Substitutions in a minibinder against an Alicyclobacillus TetR-like protein

The target was a TetR-like C-terminal domain-containing protein from Alicyclobacillus.

Target sequence: MVSDYVPDTGDLRSDVLALLRHVSQRVQAIGMSTLHGLMAEYLDDVPVSAYLYIRQVSMETMMTILKRAAARGEVRVDHITPRMASLLMDLVRHELFFTNLELPEEAIVEIVDDIFLLLVRLRG

Starting binder: SSPWGAFWALFDIILLVLIFVPPKNPKSAGIPDFDDPEDLKDFKETLKEEIKKYREIAEKEEKKEEQ

Computed backbone of the complex, before any changes:
């Protein structure tokens, strides 16, 4: 599954920055030519309804990070909705799709500091 | 009937495998080299396993709704 990479740096900001920097590094490795080839090869194998279940993986990762932050007193996880827990990776997917797999450091910091942390600390 | 759901699902599966699924080959050091045919083969095998997993989940949910 995805148990090998859930950042646990002791701080919510550091955890989500580590996650997005990891995403940026891994995504750069694949490249658009390989991505297009994989999409062409496997698209017919994927059921249309699968979308509902796939997003649970990134939400579980985010809930793990948020629960650790809540245990440290940084947020109140009981005020975090599933949509808020999925927001970080949803913004990342959107960025990657429209920039052809680019997630620059400036976008990472903006998504984390100016959007995600403001939202979860305001509600939590 | 809409291909957009399958498109986004596959895009997400590829990202999840790339980001969160550790490579089975320790030589990859956690980052596949997609110019290396062995790394690409291993990634494709993992991708097929994940696609199969989500197909089975979708089929199970459809059976529950058909009662």
């Amino acid at each position: 599954m995805v148990s090998d990479y859930v950042p646990d740096t002791g701080d919510l900001r550091s955890d989500v920055l580590a996650l997005l920097r990891h995403v940026s590094q891994r995504v750069q490795a694949i490249g658009m030519s390989t991505l297009h080839g994989l999409m062409a090869e496997y698209l017919d194998d994927v059921p249309v309804s699968a979308y509902l279940y796939i997003r649970q993986v990134s939400m579980e990762t985010m809930m793990t990070i948020l629960k650790r932050a809540a245990a440290r007193g940084e947020v109140r996880v009981d005020h975090i909705t599933p949509r808020m827990a999925s927001l970080l990776m949803d913004l990342v997917r959107h960025e990657l799709f429209f920039t052809n797999l680019e997630l620059p450091e400036e976008a990472i910091v903006e998504i984390v500091d100016d959007i995600f942390l403001l939202l979860v600390r305001l509600r939590g | 009937s809409s291909p957009w759901g399958a498109f986004w699902a596959l895009f997400d599966i590829i990202l999840l495998v790339l980001i969160f699924v550790p490579p089975k080959n320790p030589k990859s050091a956690g980052i596949p080299d997609f110019d290396d045919p062995e790394d690409l083969k291993d990634f494709k095998e993992t991708l097929k396993e994940e696609i199969k997993k989500y197909r089975e989940i979708a089929e199970k949910e459809e059976k529950k709704e058909e009662q």

All structures and outcomes here are computed predictions, and none was tested experimentally.

1. The first step combined G5Q and K48S. Binder G5 grazed target V48 and Y51, while K48 rested on target Y42. The pair was predicted to be neutral for affinity. Q5 reached both neighbours and hydrogen-bonded to Y51, but S48 nearly lost Y42. The starting design remained the running best.

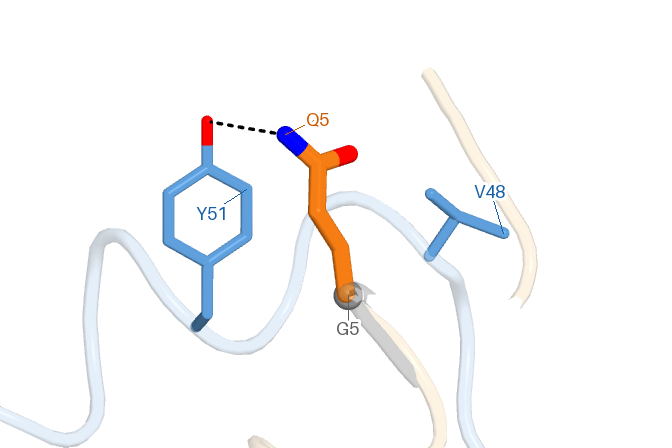
G5Q is shown with the old residue in gray, the new one in orange and target V48 and Y51 in blue. Throughout, dashed lines are the polar contacts of just the one model drawn; the discussion ignores those that don't recur across predictions.

2. Next came G5D, L10A and I14K. Binder L10 sat among target M39, Y42, L43 and V46, and I14 against target L35, L38 and M39. With these in place, the binder was predicted to fall far short of the running best. No reliable pose emerged. Shrinking a leucine and adding charges probably suited this nonpolar surface poorly.

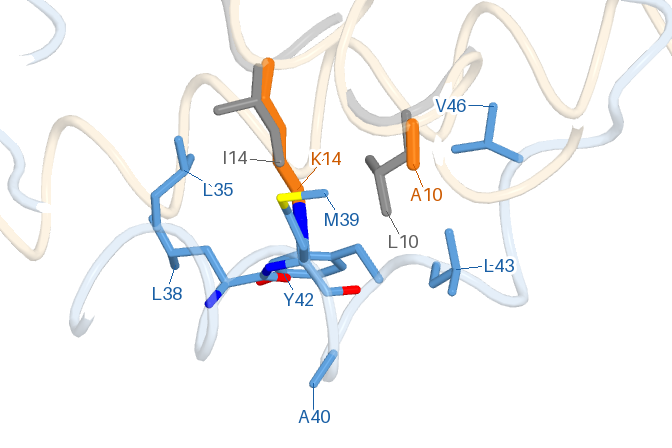
I14K and L10A are shown with target L35, L38, M39, Y42, L43 and V46.

3. This step paired L16D with E62L. Binder L16 lay against target V57, and E62 skimmed target S49. The prediction was that the binder may well bind more avidly, and it became the running best. D16 formed a salt bridge with target R93, while L62 had no stable contact. Charge pairing was the likelier cause, although neither substitution was tried alone.

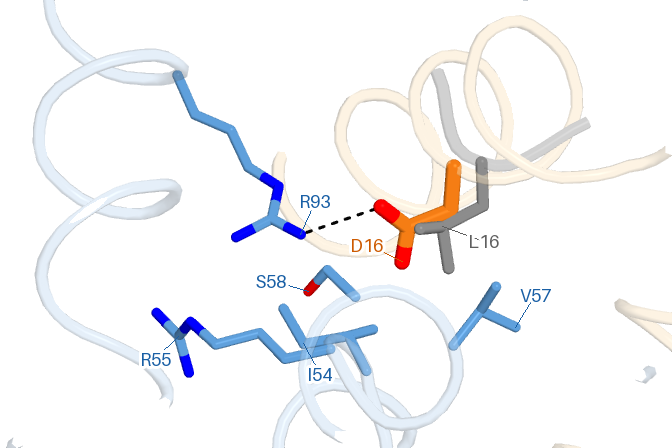
L16D is shown with target I54, R55, V57, S58 and R93.

4. V21A, L47D and I57L changed binder residues that touched target M1, Y42 and Y53, respectively. Predicted affinity class: severely compromised. The binder could not be placed with confidence. A carboxylate where leucine had met the Y42 ring was a plausible culprit, but the other changes may have contributed.

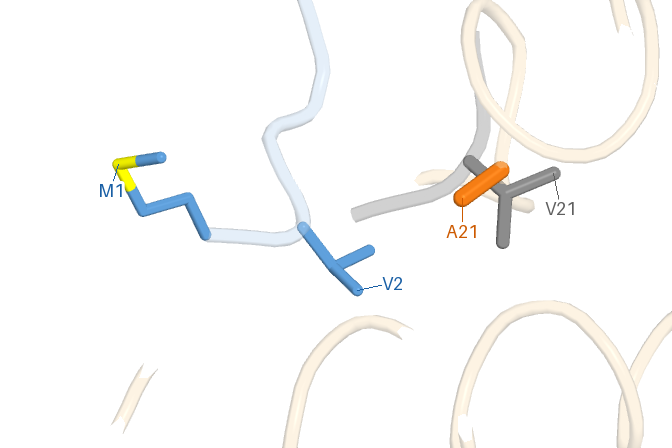
V21A is shown with target M1 and V2.

5. F11M was tried with I14K. Binder F11 contacted target L35, M39 and F97, overlapping the patch under I14. The substitutions sharply reduced predicted affinity and left no dependable pose. Both variants carrying K14 fared badly, suggesting that lysine was unwelcome there, though it was never isolated.

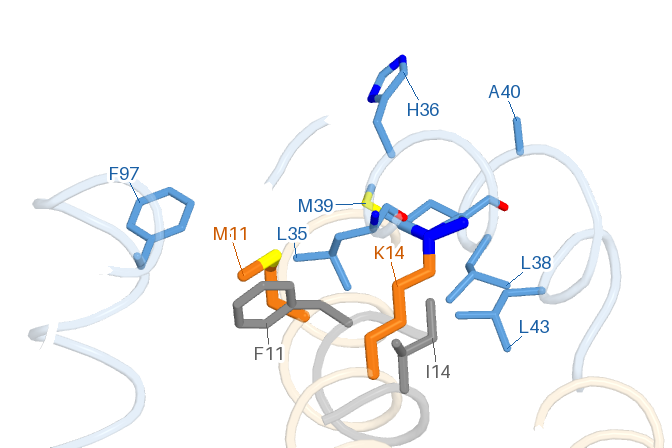
I14K and F11M are shown with target L35, L38, M39 and F97.

6. I19D, F20L and E61K followed. Binder I19 met target H22 and V23, and E61 met target Y53. Binder F20 nestled among target L19, V57, S58, T61 and M89, with a backbone hydrogen bond to D4. In the model, this binder underperformed the running best. The pose shifted, D19 made a salt bridge with target R26, and K61 kept Y53, but L20 held no lasting contact. Losing the aromatic anchor may have outweighed the new charge pair.

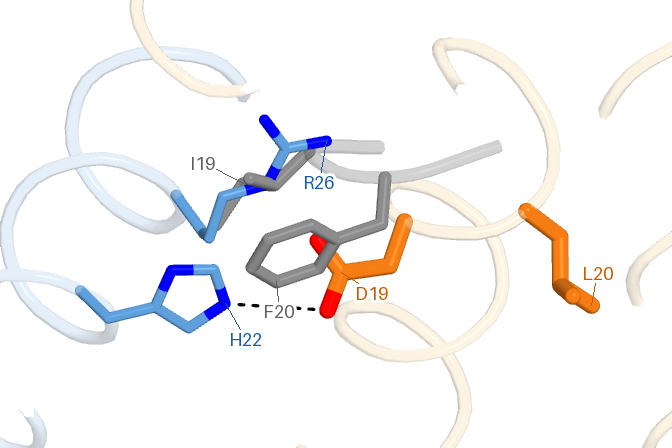
F20L and I19D are shown with target H22 and R26, with the old binder overlaid on the new pose.

7. G5Q returned alongside P32F and D35E. Binder G5 brushed target V48, P32 brushed target R26 and A29, and D35 had no regular partner. This binder was expected to bind more avidly, and all three substitutions were carried forward. Q5 again lay against target V48 and hydrogen-bonded to Y51, whereas F32 and E35 hardly engaged. Elsewhere, binder F11 gained target L101 but lost L35. No single substitution could be credited.

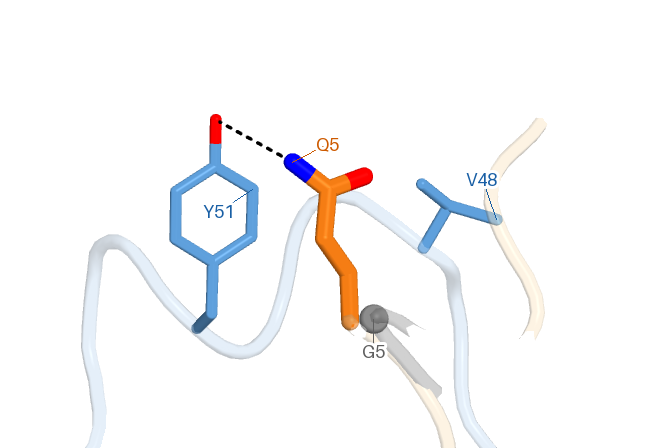
G5Q is shown with target V48 and Y51.

8. V17I was combined with K48S. Binder V17 touched target M1, and K48 touched target Y42. Predicted affinity class: improved, making this the running best. Both new side chains only grazed those partners, so their own contacts did not explain the gain. Subtle repacking may have helped, as binder A6, F20 and Y54 picked up target V46, L19 and A50, respectively.

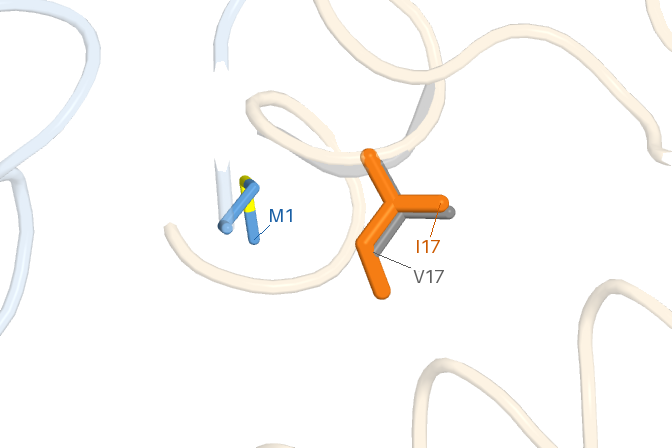
V17I is shown with target M1.

9. L47M and R55E altered the second helix. Binder L47 leaned on target Y42, while R55 lay against target P47 and hydrogen-bonded to the D45 backbone. The pair reduced computed affinity. M47 added target L38, but E55 lost the hydrogen bond. Glutamate cannot donate to a backbone carbonyl as arginine does, which may have contributed.

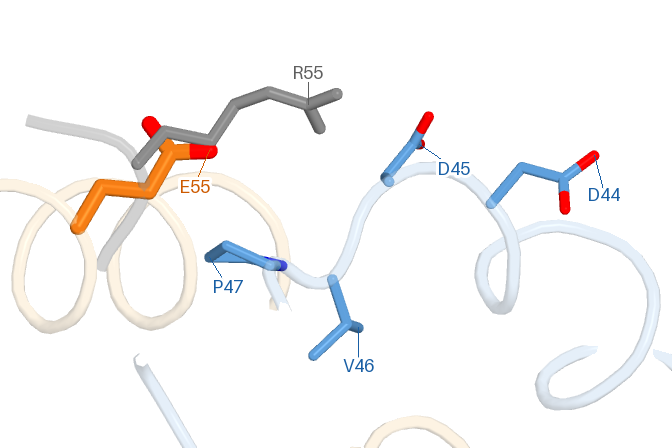
R55E is shown with target D44, D45, V46 and P47.

10. This step introduced F11I, P22V and F34I. Binder F11 contacted target F97 and L101, P22 met target D4, and F34 covered target A29, I30 and T34. The modelled binder greatly underperformed the running best. I34 kept its partners and V22 added a backbone hydrogen bond to D4, but I11 met only target M39. A shorter, branched side chain probably could not replace the ring at position 11.

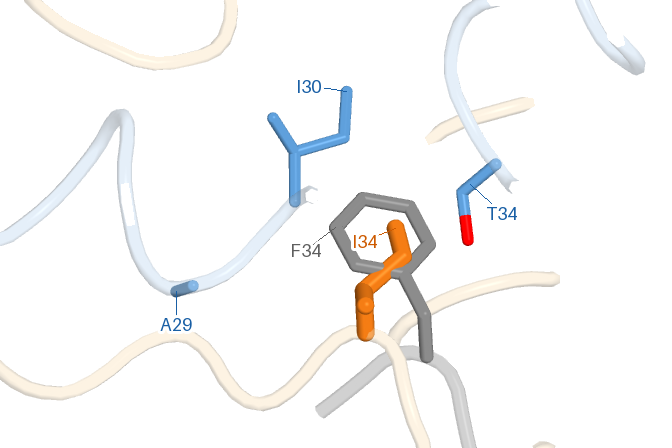
F34I is shown with target A29, I30 and T34.

11. L10A, F20D and I51L came together. Binder L10 and I51 shared target Y42 and V46, and F20 occupied the pocket around target L19 and V57. By prediction, this binder may well bind less avidly. A10 retained only target M39, D20 retained only target S3, and L51 lost target D45. Reduced hydrophobic burial was the likely cost.

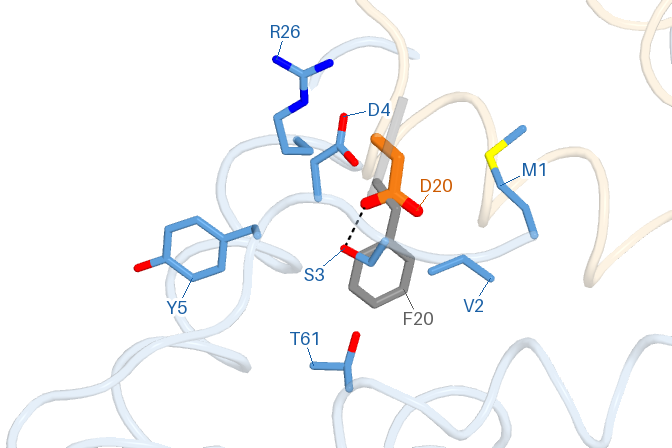
F20D is shown with target S3, D4, R26 and T61.

12. I13M and L18W were next. Binder I13 touched target I54, while L18 touched target I30 and hydrogen-bonded through its backbone to R26. Predicted affinity class: compromised. W18 spread across target R26, A29 and I30, but M13 left I54, and binder D12 lost a salt bridge to target R55. The larger ring apparently did not make up for those losses.

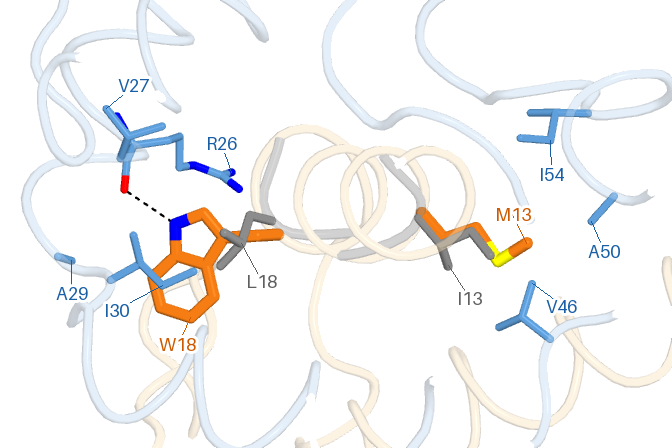
L18W and I13M are shown with target R26, A29, I30, A50 and I54.

13. S2I and I31V changed two loop positions. Binder S2 skimmed target V48, and I31 rested on target Q25 and R26. The substitutions were neutral for predicted affinity and were not kept. I2 found target L43 while V31 largely withdrew, so gain and loss may have cancelled.

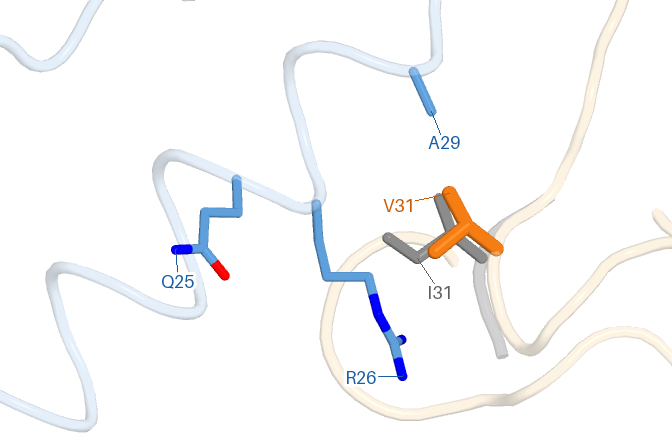
I31V is shown with target Q25, R26 and A29.

14. K44L was paired with R55Y. Binder K44 lay along target L38 and Y42 and formed a salt bridge with E41, while R55 engaged target D45 and P47. With both in place, the binder was predicted to trail the running best by a wide margin. Y55 preserved the old contacts, including the hydrogen bond, but L44 kept only Y42. That made the lost lysine contacts the stronger suspect.

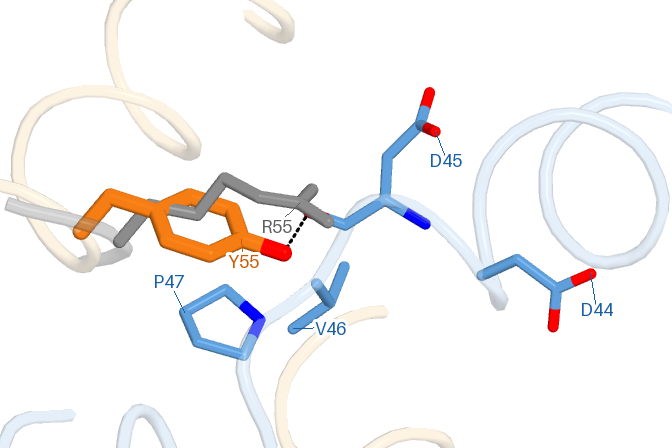
R55Y is shown with target D44, D45, V46 and P47.

15. I14F and E50D followed. Binder I14 touched target L35 and M39, and E50 touched target M1. The binder was expected to bind far less avidly. F14 added target L38, D50 nearly lost M1, and binder A9 and D16 lost target I54 and V57, respectively. The bulkier ring may have unsettled the first helix, though the contacts did not clearly explain so large a drop.

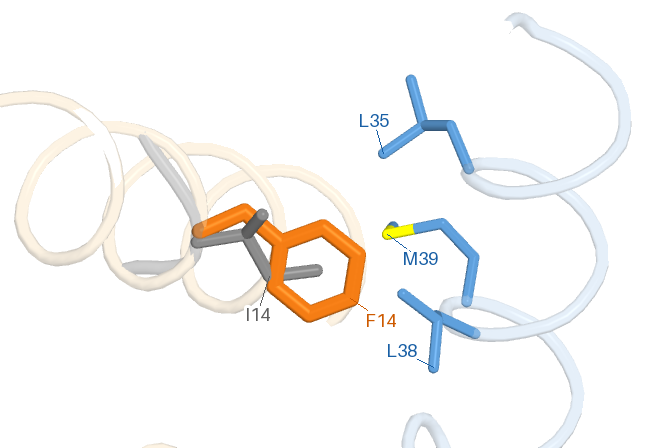
I14F is shown with target L35, L38 and M39.

16. This step combined Q5G, A6S and F20Y. Binder Q5 engaged target V48 and Y51, A6 touched target V46, and F20 filled the pocket by target L19. Predicted affinity class: unaltered, so the running best stayed. G5 lost contact, S6 hydrogen-bonded to the V46 backbone, and Y20 kept its partners except L19. The serine may have compensated, or Q5 may have mattered little.

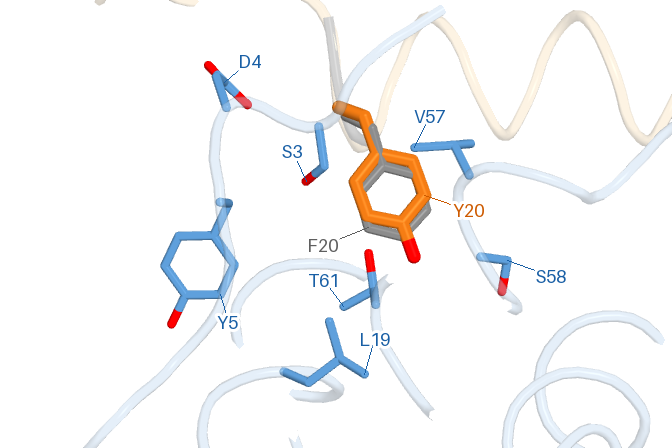
F20Y is shown with target S3, D4, L19, V57, S58 and T61.

The overall best came from step 8 and was predicted to be far better than the start. It carried G5Q, L16D, V17I, P32F, D35E, K48S and E62L.

Best design: SSPWQAFWALFDIILDILIFVPPKNPKSAGIFDFEDPEDLKDFKETLSEEIKKYREIAEKELKKEEQ

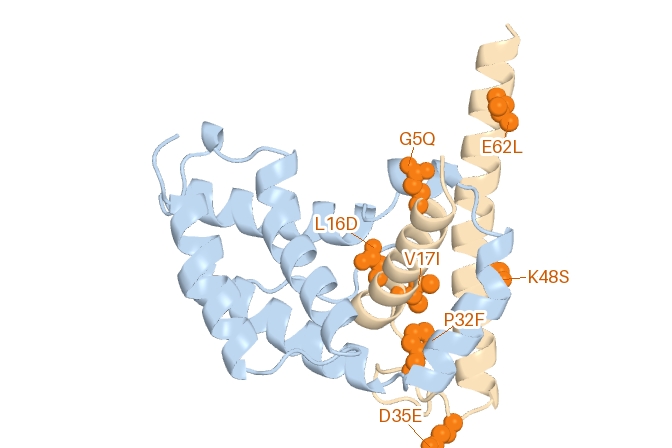
The whole complex is shown with the target in pale blue, the binder in pale orange and side chains changed from the start as orange spheres.

Since substitutions always came in groups, the lessons for single positions are inferences. The predictions favor a closely fitted hydrophobic face on the binder's first helix: leucine at 10 against target M39, Y42, L43 and V46, phenylalanine at 11 against target F97 and L101, isoleucine at 13 and 14, and an aromatic ring at 20 beside target V57 and T61.

Around that face, they favor complementary polar groups: aspartate at 16 for target R93, lysine at 44 for target E41, and arginine at 55 for the backbone of target D45. Binder positions 2, 5, 6 and 31 appeared more tolerant. The predictions argue against charges at 14, 20 or 47, smaller side chains at 10, 11 or 20, and extra bulk at 14.